Mutational analysis of a minibinder against a DUF4440 domain-containing protein

The target was a DUF4440 domain-containing protein from Bacteroidota.

Target sequence: MNKRILTSLSLVFAFNSIFAQTNEEKYAKDVKSIDAIINAYYDVVSGSSSEPWEFERDKYIHSENAVITRLDENGKAESRTLEAEYIPIGLSPKENFYEKELKRIVSKYGNIAQVWSAFEIRTDPETESNIRGLNSVQLHFENGRWWIDSWTCEMESEKSSVVTEFLSN

Starting binder sequence: GLEEIMEKIEKGELKSLKEFVEFIVEGEKEDPNFSKKFLKKLKENGLQFNPKFVGLLREEYPEELEPLFEQIEKEKAEE

Computed backbone of the complex, before any changes:
Amino acid sequence: MNKRILTSLSLVFAFNSIFAQTNEEKYAKDVKSIDAIINAYYDVVSGSSSEPWEFERDKYIHSENAVITRLDENGKAESRTLEAEYIPIGLSPKENFYEKELKRIVSKYGNIAQVWSAFEIRTDPETESNIRGLNSVQLHFENGRWWIDSWTCEMESEKSSVVTEFLSN
Amino acid sequence: GLEEIMEKIEKGELKSLKEFVEFIVEGEKEDPNFSKKFLKKLKENGLQFNPKFVGLLREEYPEELEPLFEQIEKEKAEE
């Protein structure tokens, strides 16, 4: 029996176990509750233009085939994978980006949930913002943790008072 | 081509990371100087590859994007 072959197989299994534990250890708190996972999303997307993107954290909180849908000013929808949303961010935009949540409403039944989450965008944390939007977020619980399955977003505009309506209720 | 990928970036029309990579790979097949021209065009538009994004691309597309990674490293060394 070749001891080198058995030793190599053991090292491969140990390496995979350590690697998986490291990611789970880093982000386990982010996925324990609906509130935690939505908070983690807003933490990930906010930061100065010089800060590195927390891509592994953002990917961890989303399901593998998560879909991001945004409505344009004419109500036309465009959907993308999570990773496609990173292309403009990964090409180092010149401005800082801070997304702050204004209000959250959680609806949960069993192992599925929907969250309404209104937000505002700032390029400087000390200036006032007139850029606001509303997210509808779909989530599920599986394998001991929450997963974000999709975001659908509409921005406030002259043609849409969705944020004002949401905040009034 | 170069103009097509730049237009899609500008308009936010790329739907997947794979599509983004395929544009670069096809560009490199057609023009051995594609990566240099692409980086120049990005700079002209105030854009550049974020180090974390390069790390992601190296993990997911290590062989496909080697000409791009080499050009990025070369231009960093020239700065």

All structures and effects reported here were computed by structure prediction, and none was measured.

The Leu56Tyr mutant was predicted to bind better than the starting sequence. In helix 4 of the binder, Leu56 had touched only target Phe55. Tyrosine kept that contact, reached target Lys59, Glu83 and Tyr86, and hydrogen-bonded to Lys59 and Glu83, while binder Phe53 also met Phe55. A ring with a polar tip probably suited this mixed aromatic and charged surface. The mutant became the parent sequence.

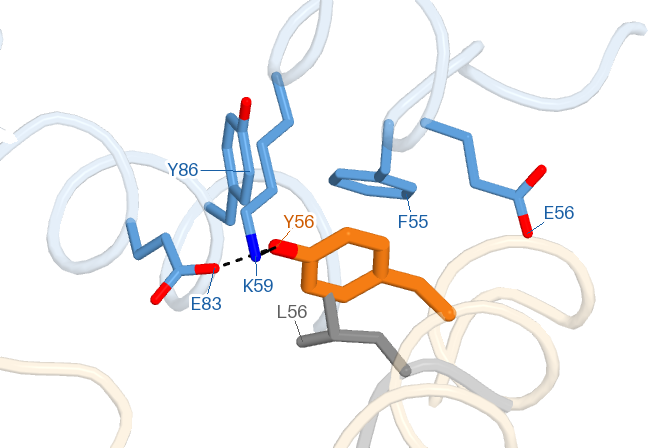
Leu56Tyr, with the old side chain in gray, the new one in orange, and target Phe55, Glu56, Lys59, Glu83 and Tyr86 in blue. Each close-up shows one of several predicted models, with close polar atoms joined by dashes; the text follows the consensus of the predictions, so the two can differ.

Our model estimated that Leu42Tyr with Lys52Met greatly diminished binding. In helix 4, Met52 lay against target Pro52 and Phe55, as lysine had. In helix 3, Tyr42 added a hydrogen bond to the backbone of target Leu91, but Leu91 lost its packing with binder Leu47 and its backbone hydrogen bond with binder Gln48. The larger ring may have displaced that loop, although the mutations were not separated. Both were discarded.

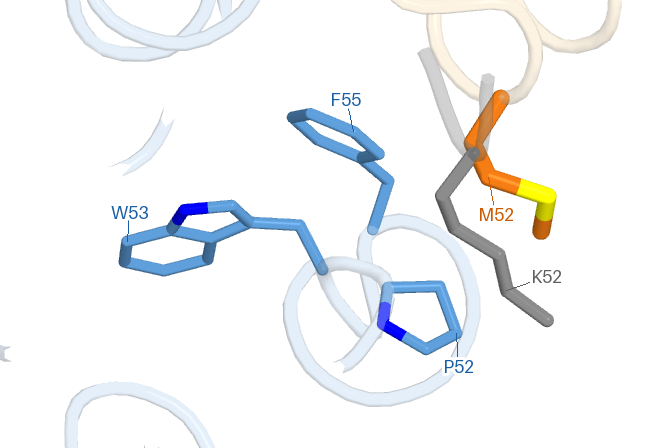
Lys52Met with target Pro52, Trp53 and Phe55.

Against the target, the Glu60Gln mutant was predicted to perform on par with the parent sequence. Binder Glu60, in helix 4, had formed a salt bridge with target Lys59 while lying near the like-charged target Glu83. Glutamine removed the repulsion but left only a hydrogen bond to Lys59, and these changes may have cancelled. Glu60 was kept.

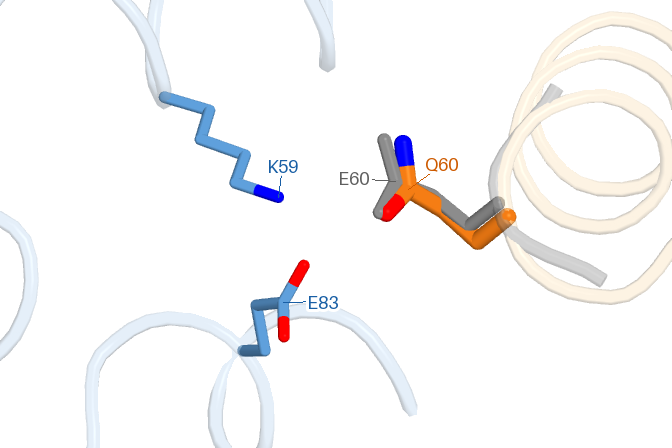
Glu60Gln with target Lys59 and Glu83.

The computed effect of Gln48Glu with Lys52Glu was favorable for binding. Binder loop residue 48 kept its backbone hydrogen bond with target Leu91, and binder residue 52 still rested on target Pro52 and Phe55. Elsewhere, binder Lys15 and Asn50 gained hydrogen bonds to the backbones of target Thr81 and Ile89, respectively. The unchanged local contacts did not reveal which mutation mattered. Both were carried forward.

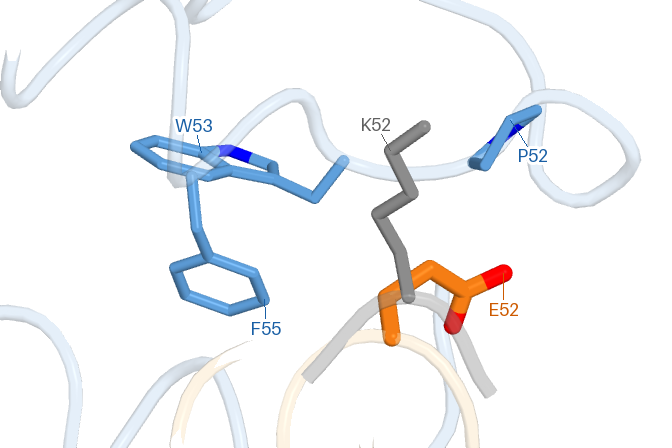
Lys52Glu with target Pro52, Trp53 and Phe55.

Relative to this parent sequence, Glu60Arg was predicted to bind better. Binder Glu60 had paired with target Lys59 but sat close to target Glu56 and Glu83. Arginine instead formed a salt bridge with Glu83. Since neutral glutamine had made little difference, a positive charge appeared to be the better match for this largely acidic patch. Arg60 was retained.

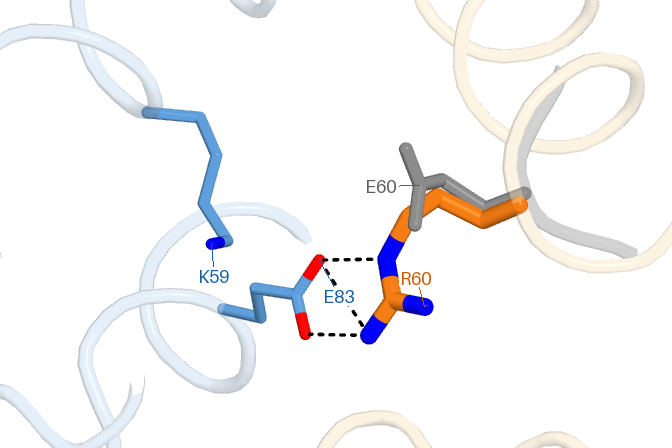
Glu60Arg with target Lys59 and Glu83.

Our model estimated that Leu14Asn left binding essentially unchanged. Both side chains at this binder loop position leaned on target Ile87, suggesting that the contact did not require a hydrophobic residue. The parent sequence kept Leu14.

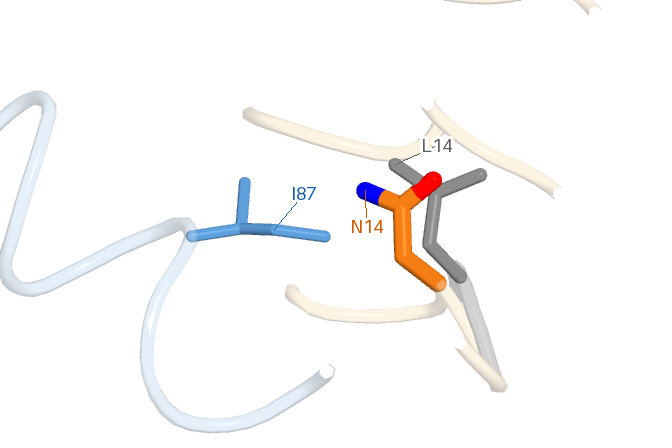
Leu14Asn with target Ile87.

The Tyr56Arg mutant was predicted to perform far worse than the parent sequence. Binder Tyr56 had spanned target Phe55, Glu56, Lys59, Glu83 and Tyr86, with a hydrogen bond to Glu83, whereas arginine made only a salt bridge with Glu56. Binder Lys15 also lost a hydrogen bond to target Thr81, and binder Glu52 left target Pro52. An ion pair apparently could not replace the ring's broad packing, and the mutation was dropped.

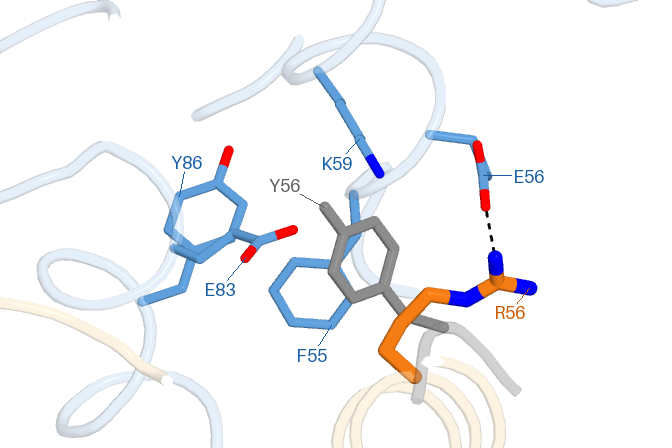
Tyr56Arg with target Phe55, Glu56, Lys59, Glu83 and Tyr86.

Together, Leu14Asn, Phe23Glu and Glu66Lys had a favorable computed effect on binding. Asn14 still touched target Ile87, while binder positions 23 (helix 2) and 66 (helix 5) had no persistent target contact before or after. Binder Glu52 gained contact with target Trp53, but binder Phe20 left target Leu91 and binder Asn50 lost its hydrogen bond to target Ile89. These shifts did not clearly explain the gain. Because Leu14Asn alone had been neutral, the other mutations or the combination were presumably responsible. All three were carried forward.

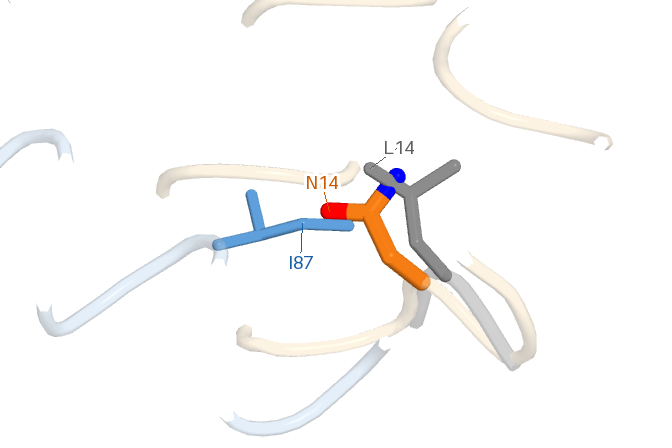
Leu14Asn in the triple mutant, with target Ile87.

Compared with the parent sequence, Lys15Leu with Glu52Lys was predicted to bind far worse. Binder loop residue Lys15 had made a salt bridge with target Glu78 and a backbone hydrogen bond with target Thr81. Leucine lost both and took the place of binder Asn14 against target Ile87. Lys52 lacked the contact with target Trp53, and binder Arg60 lost a salt bridge that it had by then formed with target Glu56. Either mutation could have been costly, and neither was kept.

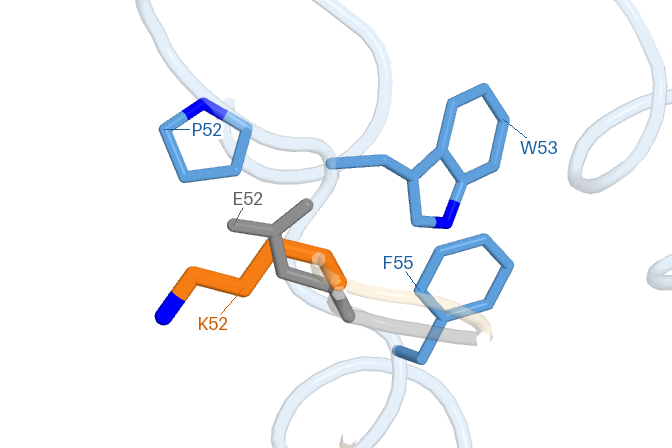
Glu52Lys in the mutant also carrying Lys15Leu, with target Pro52, Trp53 and Phe55.

Our model estimated that Leu17Arg sharply diminished binding. In helix 2, binder Leu17 had packed against target Glu83 and Ile87. Arginine formed a salt bridge with Glu83 but gave up Ile87, and binder Tyr56 lost contact with target Lys59. Nonpolar packing on Ile87 was probably worth more than the added ion pair. Leu17 was retained.

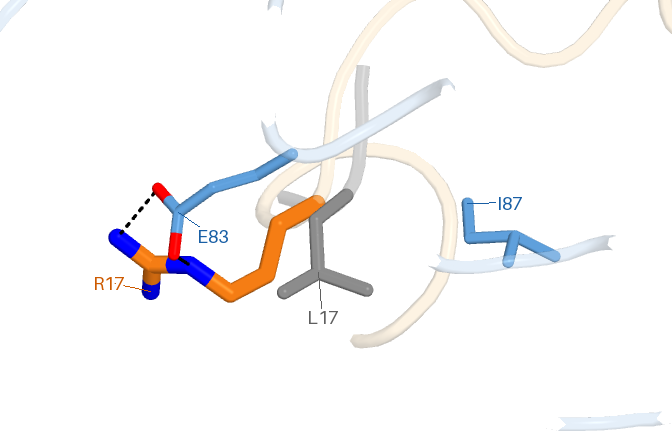
Leu17Arg with target Glu83 and Ile87.

Against the target, the Glu48Phe mutant was expected to perform about as well as the parent sequence. The backbone hydrogen bond with target Leu91 persisted, the ring reached target Pro93, and binder Asn50 gained hydrogen bonds to the backbones of target Ile89, Gly90 and Ser92. These additions brought no evident benefit, suggesting that position 48 acted mainly through its backbone. The mutation was not adopted.

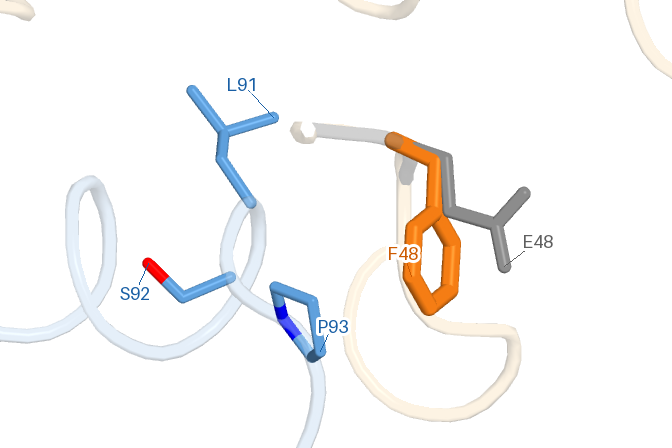
Glu48Phe with target Leu91, Ser92 and Pro93.

The computed effect of Glu52Lys alone was strongly unfavorable for binding. Lysine stayed on target Pro52 and Phe55 but lost Trp53. The salt bridge from binder Arg60 to target Glu56 and the backbone hydrogen bond from binder Lys15 to target Thr81 also disappeared. This reversal suggested that Lys52Glu had driven the earlier gain alongside Gln48Glu, although Glu52 had no salt bridge to explain a charge preference. Glu52 was kept.

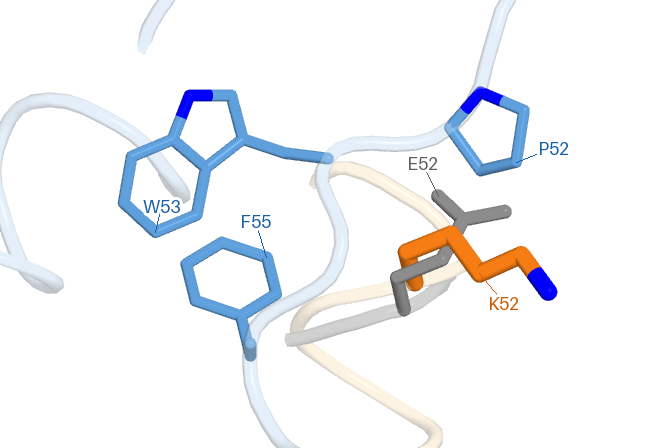
Glu52Lys with target Pro52, Trp53 and Phe55.

Relative to the parent sequence, Asn14Tyr with Glu52Lys was predicted to bind far worse. Tyr14 contacted target Ile87 as asparagine had, while binder residue 52 again lost target Trp53 and binder Arg60 again lost target Glu56. Glu52Lys was probably sufficient to explain the decline, and tyrosine did not rescue it. Both mutations were discarded.

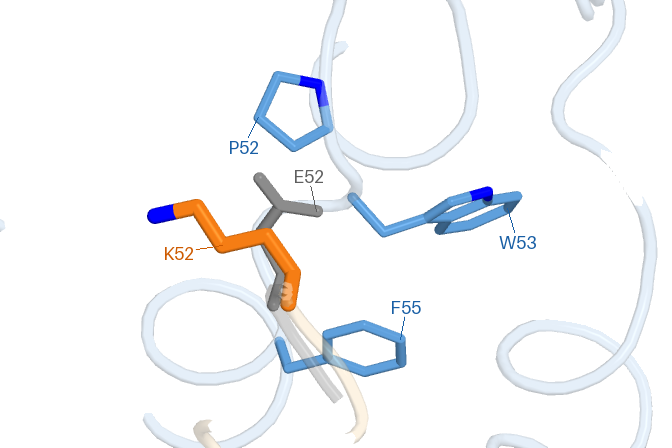
Glu52Lys in the mutant also carrying Asn14Tyr, with target Pro52, Trp53 and Phe55.

Our model estimated that Tyr56Asp greatly weakened binding. Aspartate formed a salt bridge with target Lys59, but forfeited the ring's packing and placed a negative charge beside target Glu56. Binder Phe53 left target Phe55, and binder Glu59 and Arg60 lay near the like charges of target Glu56 and Lys59, respectively. With either charge at binder position 56 faring poorly, lost packing was the likeliest shared cause. Tyr56 was retained.

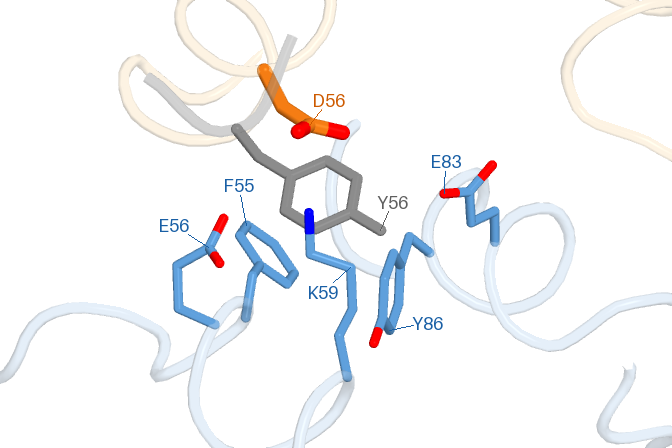
Tyr56Asp with target Phe55, Glu56, Lys59, Glu83 and Tyr86.

The mutant combining Leu17Tyr and Glu52Tyr was predicted to perform far worse than the parent sequence. Tyr17 lost target Ile87, Tyr52 lost target Trp53, and binder Lys15 lost its backbone hydrogen bond with target Thr81. New contacts from binder Glu48 and Asn50 around target Ser92 and Pro93 did not compensate. The losses echoed those of Leu17Arg and Glu52Lys, so both mutations may have contributed. Neither was kept.

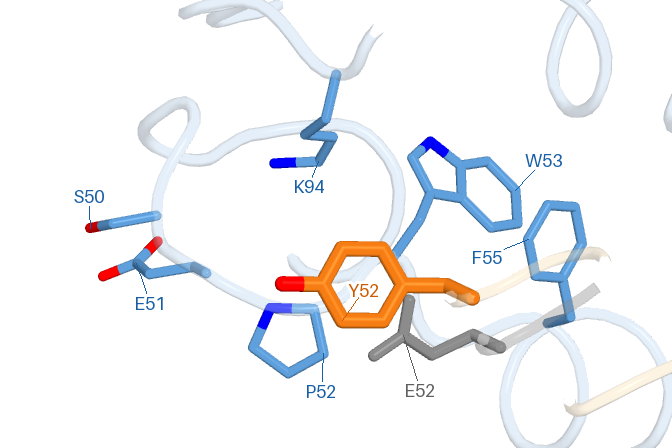
Glu52Tyr with target Ser50, Glu51, Pro52, Trp53, Phe55 and Lys94.

The best design carried Leu14Asn, Phe23Glu, Gln48Glu, Lys52Glu, Leu56Tyr, Glu60Arg and Glu66Lys. It was predicted to bind far better than the starting sequence, with a confidently modelled interface.

Final binder sequence: GLEEIMEKIEKGENKSLKEFVEEIVEGEKEDPNFSKKFLKKLKENGLEFNPEFVGYLRERYPEELKPLFEQIEKEKAEE

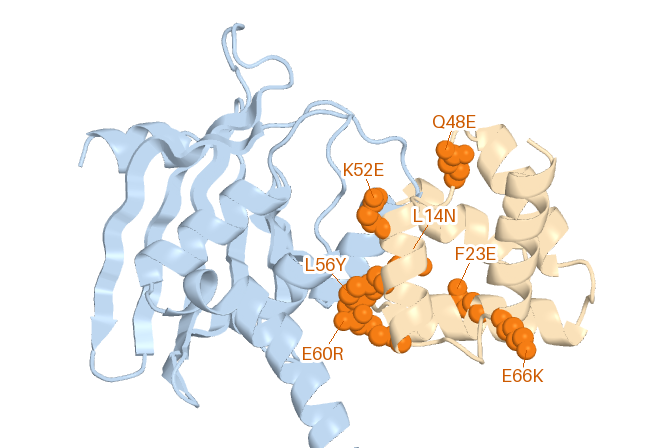
The final complex, with the target in pale blue, the binder in pale orange and the side chains that differ from the start as orange spheres.

Overall, the predictions favored a binder whose helix 4 presented Glu52 to target Pro52, Trp53 and Phe55, Tyr56 to the mixed surface around target Phe55, Glu83 and Tyr86, and Arg60 to target Glu56 and Glu83. They also favored leucine at binder position 17, against target Ile87. Binder Phe20 and Phe53 added nonpolar cover for Ile87, as Ile9, Leu42, Leu47 and Phe49 did for target Leu91, although none of these was varied alone. Binder loop residues 12, 15, 48 and 50 supplied backbone hydrogen bonds, with Lys15 also pairing with target Glu78, and positions 14 and 48 tolerated both polar and nonpolar side chains. The predictions argued against arginine or aspartate at binder position 56, arginine at 17 and lysine at 52, and more generally against trading packing for a new salt bridge.